# Designing a minibinder against a YprB ribonuclease H-like domain

A phenylalanine on a loop, with an arginine and an aspartate close behind it in the chain, was the landmark of this site on the YprB ribonuclease H-like domain-containing protein from Eubacteriales.

Target sequence: MLTINKIFPQEKIPEKTESFLFFDIETTGFSRDNTILYLIGCGYFAEEGFQFIQWFNDDGTSEEEILLAFQNILVKKDWQLVTFNGNSFDIPYLKRHYDLNELTCDIEKYPSLDFYQFLKPFQNLFQMTHGKQKDWEQFLGLNREDKYDGGQLIAVYKDYLMSKDEDLLHNLLLHNEDDLLGMKYLLPLFSYRQIFLEDITLQRIAPANKVFERGNGSIAISCRLPRPLPQPLEVSTPIGELFSDKKDLSILTITLPFVEDVLKHFYKDYHNYYYLPKEERAIHKSVGCYVERQYRRAAKASTCYVKKEGIFLPLPKAQKHFGIQIENYPYEKTFPLYKREYKELRWFAEFDDVFSEKNTGISVYLRDIIKELLITRMECDL

Starting 63-residue minibinder: MSEDFYEFLQILASAFIDAVDDNEDLTEEEREKAEDDMFRFMDSLYDWWLSFDGGGFPRRRRR

Here is the predicted structure of the unmutated complex.
């Protein structure tokens, strides 16, 4: 096994990266069973600079030593693993090879931050055909040329094992180093991930002029992100819009339809209600027992409602699509929910309830609306 | 033509994994097996590709 250690200059540790462990592996093929692990590169921030380590399989039989050396890094700290496509390739590959060597592997103990996975929703939005690491590097203004690709490097590695040529070794080590430093260069892209995970601050609500099929008016909601985006977002869908501010890339504006109409609030315990057909409403049996029998019916799930006139906003739907998850948030514990009709899948809430200071779920609402706009944008591209 | 076949296989592998992840009917074990089989197939395709002179197309047999 050959070990390389480098320290790259770093003026200060980027915010919230103290626990990041970047890594990238090189193999002689795709199979998790029948290929050689020939290089692990990893890097992390320290006071002295960015620490970079490579372990290279210089004889074709050093895999066990390489795995032991990487495990020794894994146990040093409570890491957050940072990879590009490592959730699908690097991590399962390493886990299999630790198992094949009967070695302890701590890699699954740690959260995994995979650039490919969290950037997937934005790949089509930014007109990227494949969303490769170099595509995202170019998106941020890094243009690098590789002498070899991953497939050509397999042949280079096999030649190195026979020849021990120092130029081949240099090229094998350099490719992995360049990929790992390129991944470090991608750190500004974590600003896109913050939309899904971090609190978004409501800034302003204003009338809007956009017309949507699913409403009879619209509003603009300005939100502040924890950090500015590297590039603006511009998302237009039938259910709403999401646009970055032209002057401040930490501000997003959501444009949504509202419904000014009469909507229905349905009671869950419909067995305890009468329906009043002439009044078109349900009434609890404790009071409804005084209504004459000719004017009341037993309520059904579909008739157990009251009408309310108001201004209503759509709530996001719980769903998982395109690697984006919207969880079921219990809005009904905070305020009443409404539908247009019993069979409608879309829930609504009153404007005043959504933006009330009592609504502790406002950041969840804003994030889930943004997620739903991104999902809808990608569905429209299908 | 100018595209590397290995890179093309990487793109296909990523697309396959996305399709498997979007399939709600699969168990975790079924996903892992499908991914393993896909990667073994990609290696077989790359070996097949390398078996040709010039890295891609069968030679015409000479009569």
């Amino acid at each position: 096994m050959l070990t390389i250690n480098k320290i790259f200059p770093q003026e200060k540790i980027p915010e919230k990266t103290e626990s990041f462990l970047f890594f990238d592996i090189e193999t002689t093929g795709f199979s998790r069973d029948n290929t050689i692990l020939y290089l692990i590169g990893c890097g992390y921030f320290a006071e002295e600079g960015f620490q970079f380590i490579q372990w290279f399989n210089d004889d074709g039989t050093s895999e066990e030593e390489i795995l032991l050396a990487f495990q020794n890094i894994l146990v040093k700290k409570d890491w957050q693993l940072v990879t590009f496509n490592g959730n699908s390739f690097d991590i399962p590959y390493l886990k299999r090879h630790y198992d094949l060597n009967e070695l302890t592997c701590d890699i699954e103990k740690y959260p995994s931050l995979d650039f490919y996975q969290f950037l997937k929703p934005f790949q089509n939005l930014f007109q990227m055909t494949h969303g490769k690491q170099k595509d995202w590097e170019q998106f941020l203004g890094l243009n690098r040329e590789d002498k070899y690709d991953g497939g050509q490097l397999i042949a280079v590695y096999k030649d190195y094992l026979m020849s021990k040529d120092e130029d081949l070794l240099h090229n094998l080590l350099l490719h992995n180093e360049d990929d790992l430093l390129g991944m470090k260069y991608l750190l500004p892209l974590f600003s896109y991930r913050q939309i899904f995970l971090e609190d978004i601050t409501l800034q302003r609500i204003a009338p809007a002029n956009k017309v949507f099929e699913r409403g009879n008016g619209s509003i603009a909601i300005s939100c502040r992100l924890p950090r500015p985006l590297p590039q603006p977002l511009e998302v237009s869908t039938p259910i709403g819009e999401l646009f970055s501010d032209k002057k401040d890339l930490s501000i997003l504006t959501i444009t949504l339809p509202f419904v000014e109409d009469v909507l229905k609030h349905f009671y869950k315990d419909y067995h305890n209600y009468y329906y009043l057909p002439k009044e078109e409403r349900a009434i609890h049996k404790s009071v409804g027992c005084y209504v004459e029998r000719q004017y009341r019916r037993a309520a059904k799930a579909s008739t157990c409602y009251v009408k309310k006139e108001g201004i209503f906003l759509p709530l996001p739907k719980a769903q998982k699509h395109f690697g984006i998850q919207i969880e079921n948030y219990p809005y009904e514990k905070t305020f009443p929910l409404y539908k247009r009709e019993y069979k409608e899948l879309r829930w609504f809430a009153e404007f005043d309830d959504v933006f009330s200071e009592k609504n502790t779920g406002i950041s969840v609402y804003l994030r889930d609306i943004i997620k739903e706009l991104l999902i809808t944008r990608m569905e429209c591209d299908l | 033509m100018s595209e590397d076949f290995y890179e093309f296989l990487q793109i296909l592998a990523s697309a396959f994994i996305d399709a498997v992840d979007d399939n709600e009917d699969l168990t975790e074990e079924e996903r892992e097996k499908a991914e393993d089989d896909m990667f073994r197939f990609m290696d077989s395709l790359y070996d097949w590709w390398l078996s040709f002179d010039g890295g891609g197309f069968p030679r015409r047999r000479r009569r």

All structures were predictions, and every change in binding was estimated from them by computer rather than measured.

At the start, two binder helices surrounded that phenylalanine, target Phe30. Helix 1 supplied Tyr6, Leu9 and Gln10, and helix 2 supplied Phe39, Met42 and Asp43. Each mutant was built on, and compared with, the best design so far, called the baseline.

## 1. Positions 22, 39 and 43

The first mutant had valine in place of Asp22, tyrosine in place of Phe39 and tyrosine in place of Asp43. Asp22, on helix 1, had no regular partner. Phe39 rested against target Phe30, Arg32 and Phe89, while Asp43 lay along target Gly29, Phe30 and Ser31, hydrogen-bonding to the backbone of the latter two.

The combination was predicted to be very harmful and was dropped. It could not be placed reliably on the target, so its contacts were unknown. A bulky ring at position 43 may have fitted poorly against the loop, but no substitution could be blamed individually.

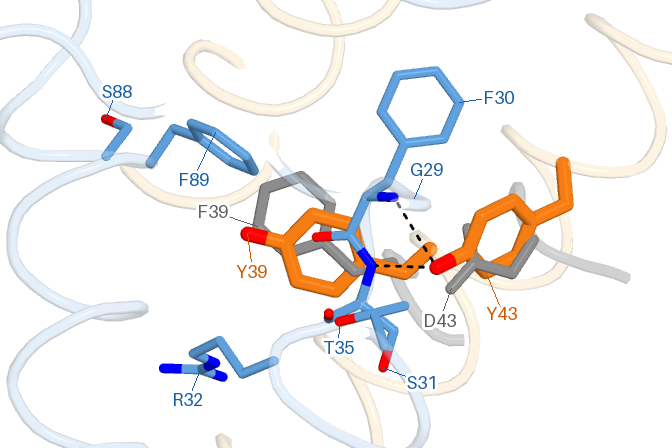
Tyrosines in place of binder Asp43 and Phe39, with old side chains gray, new ones orange and target residues, including Phe30, Ser31 and Phe89, blue. Dashes in these pictures mark polar contacts in a single prediction; the text counts only contacts that most of the models share.

## 2. Position 46

Next came tryptophan in place of Tyr46, a helix 2 residue that leaned on target Gly151 and hydrogen-bonded to its backbone.

This was predicted to be harmless but no improvement, so the baseline stood. Tryptophan still covered the glycine without the hydrogen bond, suggesting that the bond mattered little or that the larger ring compensated.

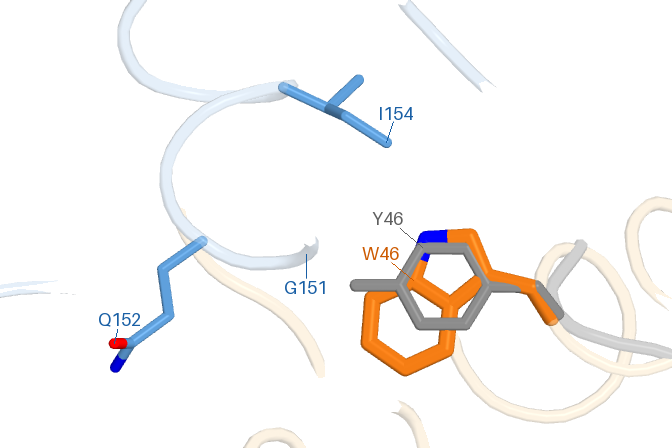
Tryptophan in place of binder Tyr46, beside target Gly151, Gln152 and Ile154.

## 3. Position 57

This mutant put leucine in place of Phe57, a binder loop residue with no consistent target contact.

Predicted binding was essentially unchanged, and phenylalanine stayed. Leucine found no partner either, which probably explained why losing the ring was harmless.

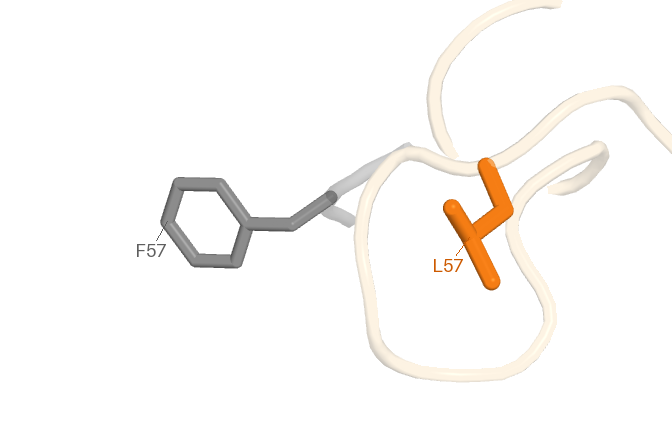
Leucine in place of binder Phe57, with the old binder overlaid on the new pose and no target residue near enough to draw.

## 4. Position 43

Glutamate in place of Asp43 lengthened the helix 2 acid that nestled against target Gly29, Phe30 and Ser31 and bonded to that loop's backbone.

The substitution was predicted to be severely harmful and was discarded. Glutamate kept the backbone hydrogen bonds but no longer pressed against Phe30. Elsewhere, binder Tyr46 lost its bond to target Gly151, and binder Asp4 lost its close approach to the like charge of target Asp149. The longer side chain may have shifted this particular binder, though the contacts did not explain so large a penalty.

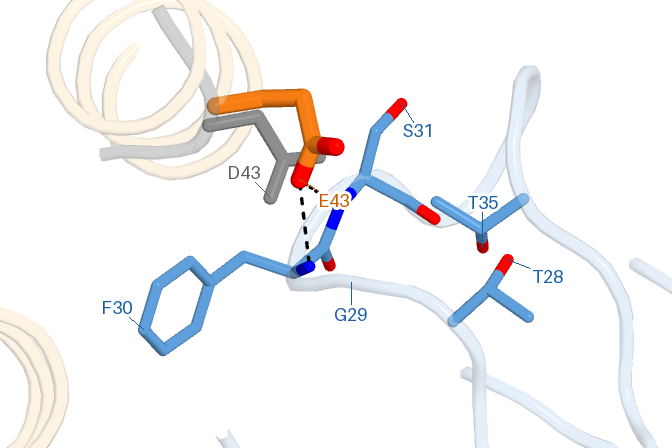
Glutamate in place of binder Asp43, beside target Gly29, Phe30 and Ser31.

## 5. Positions 10, 14 and 36

Helix 1 received glutamate in place of Gln10 and isoleucine in place of Ser14, which had touched target Phe30 and Tyr116, respectively. Helix 2 received serine in place of Asp36, a salt-bridge partner of target Arg32 and Arg96.

Together they were predicted to be harmless, with no gain, and none was kept. Glutamate stayed on Phe30, and isoleucine reached target Asn85 as well as Tyr116. Serine gave up the salt bridges, and binder Glu32 also parted from target Arg96. Added packing may have offset the lost charge pairs.

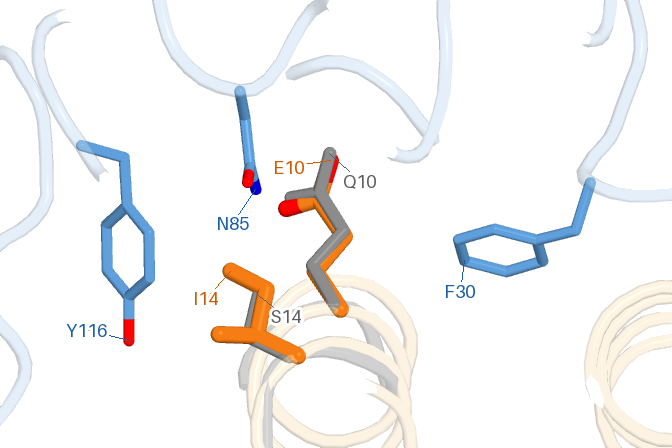
Isoleucine in place of binder Ser14 and glutamate in place of Gln10, with target Phe30, Asn85 and Tyr116.

## 6. Positions 4, 22 and 32

This mutant combined glycine in place of Asp4, glutamate in place of Asp22 and aspartate in place of Glu32. On helix 1, Asp4 sat against another acid, target Asp149, while Asp22 lacked a partner. On helix 2, Glu32 paired with target Arg96.

The set was predicted to be helpful and became the baseline. Gly4 only grazed target Asp149, Glu22 remained unengaged, and Asp32 merely brushed target Arg32. Relief of charge repulsion at position 4 was a plausible reason, although no mutant isolated it.

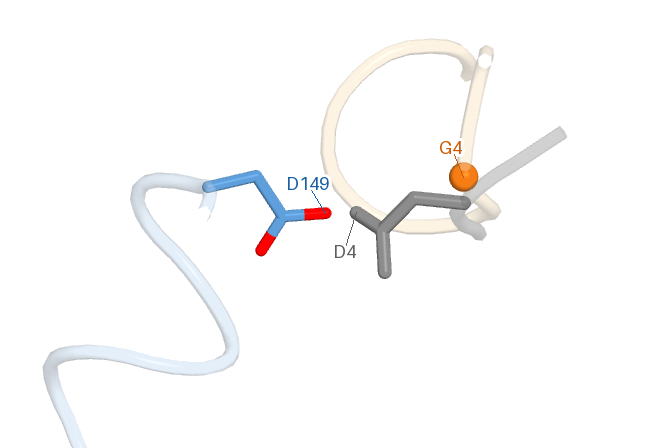
Glycine in place of binder Asp4, near target Asp149.

## 7. Position 43

Glutamate in place of Asp43 came up again on the new baseline, where the aspartate touched target Gly29 and Phe30 and hydrogen-bonded to the backbone of Phe30 and Ser31.

Here it was predicted to be harmless, though without benefit, and aspartate was retained. Glutamate bonded to the Phe30 backbone and rested on Ser31. Target Arg32 left binder Glu35, Asp36 and Phe39 for Asp32, while binder Asp18 and Glu35 gained contacts with target Tyr116 and Ser88, respectively. The cost of the longer acid apparently depended on how the surrounding interface could adjust.

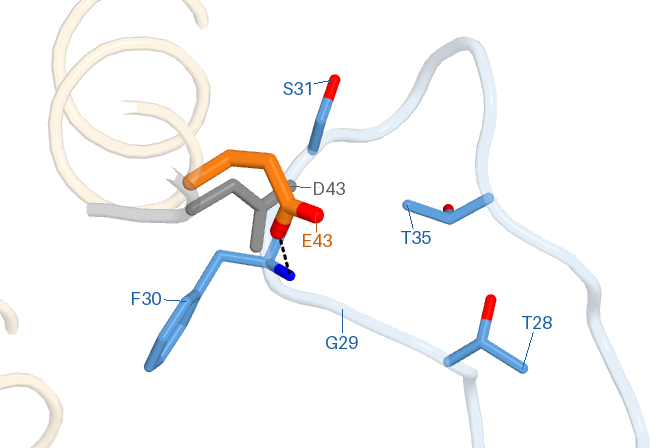
Glutamate in place of binder Asp43, with target Thr28, Gly29, Phe30, Ser31 and Thr35.

## 8. Position 36

Serine in place of Asp36 was tried alone, removing the helix 2 acid that bridged target Arg32 and Arg96.

The prediction was neutral, leaving the baseline intact. Serine made only glancing contact with target Arg32 and Asp33. However, binder Asp32 picked up Arg32, and binder Arg40 no longer crowded target Arg96, which may have balanced the loss.

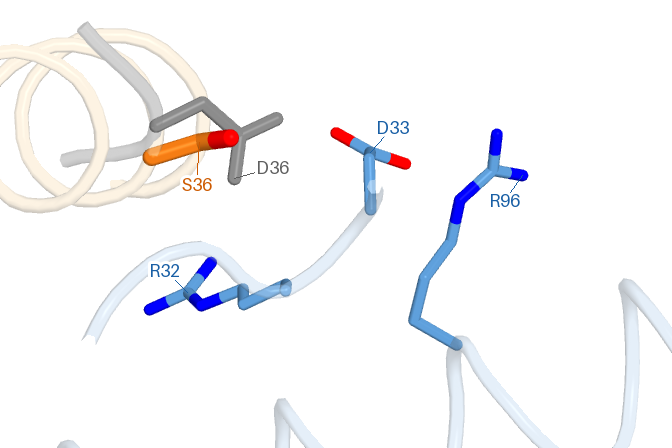
Serine in place of binder Asp36, with target Arg32, Asp33 and Arg96.

## 9. Position 57

The binder loop received aspartate in place of Phe57, which in this baseline just skimmed target Ala155.

Predicted to be harmless but no better, the substitution was set aside. Aspartate made no lasting contact. Like the leucine result, this suggested a position outside the working interface.

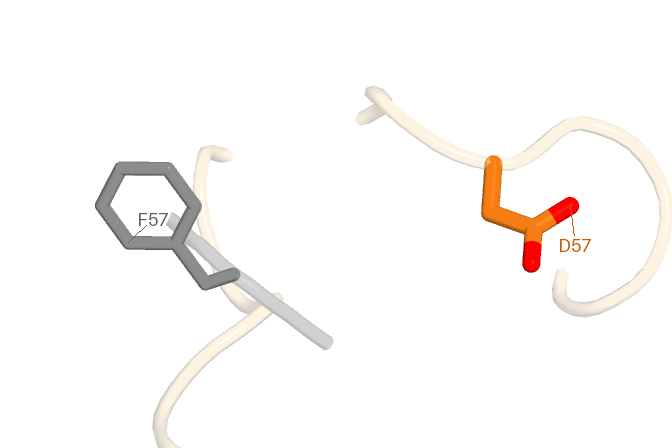
Aspartate in place of binder Phe57, with the old binder superimposed on the new pose and no target residue within drawing range.

## 10. Position 39

Tyrosine in place of Phe39 added a hydroxyl to the helix 2 ring that lay against target Phe30, Arg32 and Phe89.

On its own, this was predicted to be helpful, and it joined the baseline. The ring kept Phe30 and Phe89 but released Arg32, which traded salt bridges with binder Glu35 and Asp36 for one with Asp32. Binder Asp36 now lay against that arginine and near target Asp33, and binder Glu7 lost its bridge to target Lys132. Tyrosine may have suited an aromatic patch with a polar rim, though these mixed changes offered no clear explanation. The result also pointed suspicion for the first mutant toward its other substitutions.

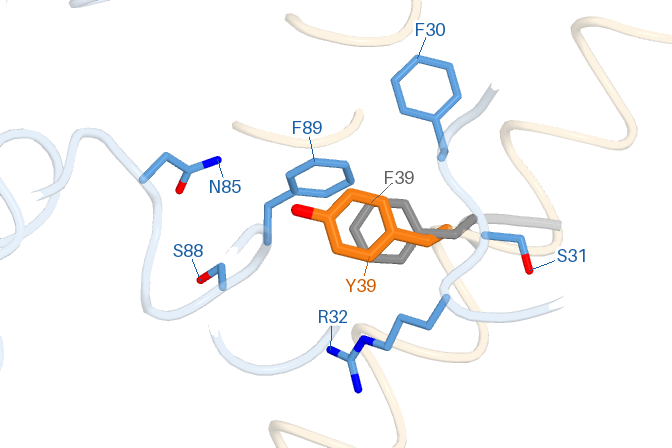
Tyrosine in place of binder Phe39, among target residues including Phe30, Arg32, Ser88 and Phe89.

## 11. Position 24

Aspartate in place of Glu24 shortened a binder loop residue that lightly touched target Lys320.

Computed binding hardly moved, and glutamate stayed. Aspartate had no regular partner, suggesting that the lysine contact was dispensable. Binder Tyr39 gained a hydrogen bond to the backbone of target Ser88, without net benefit.

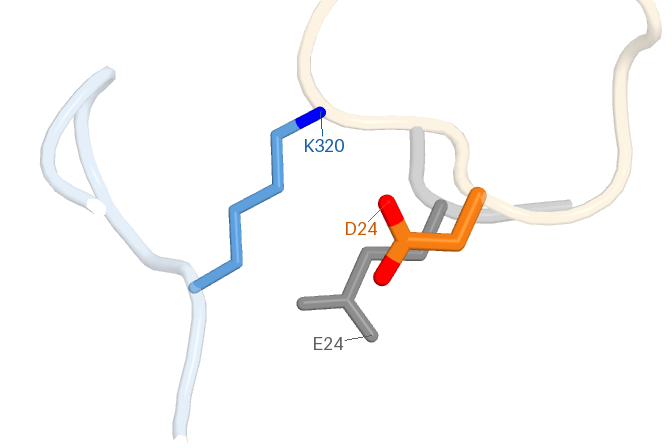
Aspartate in place of binder Glu24, with target Lys320.

## 12. Positions 3, 10 and 32

This mutant carried lysine in place of Glu3, glutamate in place of Gln10 and asparagine in place of Asp32. On helix 1, Glu3 grazed target Asp149 and Gln152, and Gln10 lay on target Phe30. On helix 2, Asp32 paired with target Arg32.

The trio was predicted to be merely harmless and was not adopted. Lys3 settled against Gln152, and Glu10 kept Phe30 while pairing with target Lys132, which binder Ile11 also reached. Asn32 scarcely met Arg32, which returned to binder Glu35 and Asp36. Neighboring acids again seemed able to cover for one another.

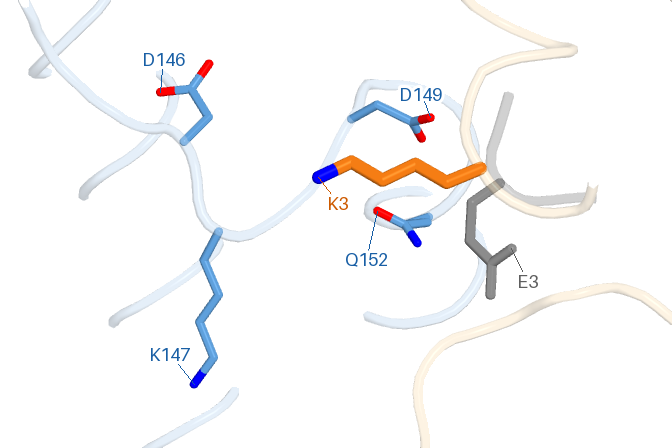
Lysine in place of binder Glu3, with target Asp146, Lys147, Asp149 and Gln152.

## 13. Position 58

Methionine in place of Pro58 altered a binder loop position with no persistent target contact.

This was predicted to be harmless, with no advantage, so proline remained. Methionine also stayed clear of the target, probably too distant to matter.

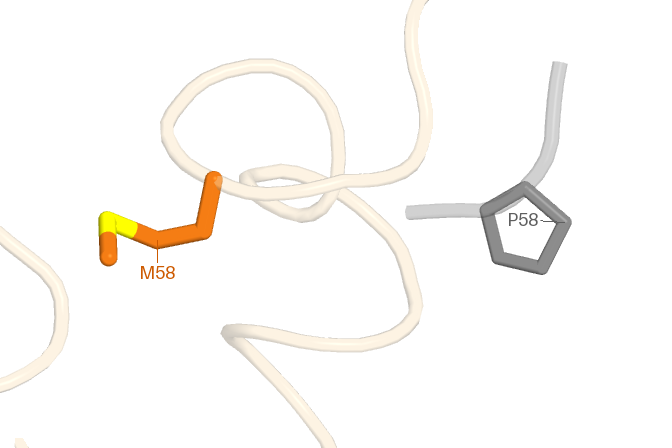
Methionine in place of binder Pro58, with the old binder laid over the new pose and no target residue close enough to show.

## What the predictions favored

The best design was mutant 10, predicted to bind better than the start. It carried Gly4, Glu22, Asp32 and Tyr39.

Final sequence: MSEGFYEFLQILASAFIDAVDENEDLTEEERDKAEDDMYRFMDSLYDWWLSFDGGGFPRRRRR

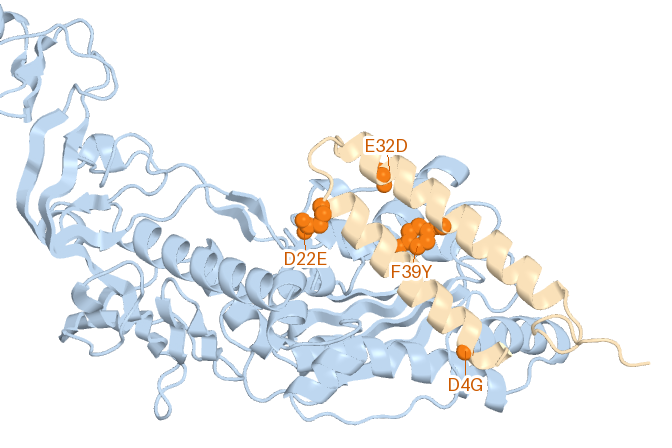
The whole final complex, with the target pale blue, the binder pale orange and side chains that differ from the start as orange spheres.

The predictions favored enclosing target Phe30 with binder Tyr6, Leu9, Gln10, Tyr39 and Met42, although positions 6, 9 and 42 were never varied. Tyrosine was preferred to phenylalanine at position 39, against target Phe30 and Phe89. Aspartate was the safest partner for the target's loop backbone at position 43, where larger side chains never helped and sometimes accompanied large predicted losses.

Around this core, the favored design paired binder Asp18, Asp32, Asp36 and Arg40 with target Lys120, Arg32, Arg96 and Asp33, respectively, though individual acids facing the arginines appeared replaceable. Binder loop positions 24, 57 and 58 offered no predicted gain. The features to avoid were extra bulk at position 43 and, more tentatively, an acid at position 4 facing target Asp149.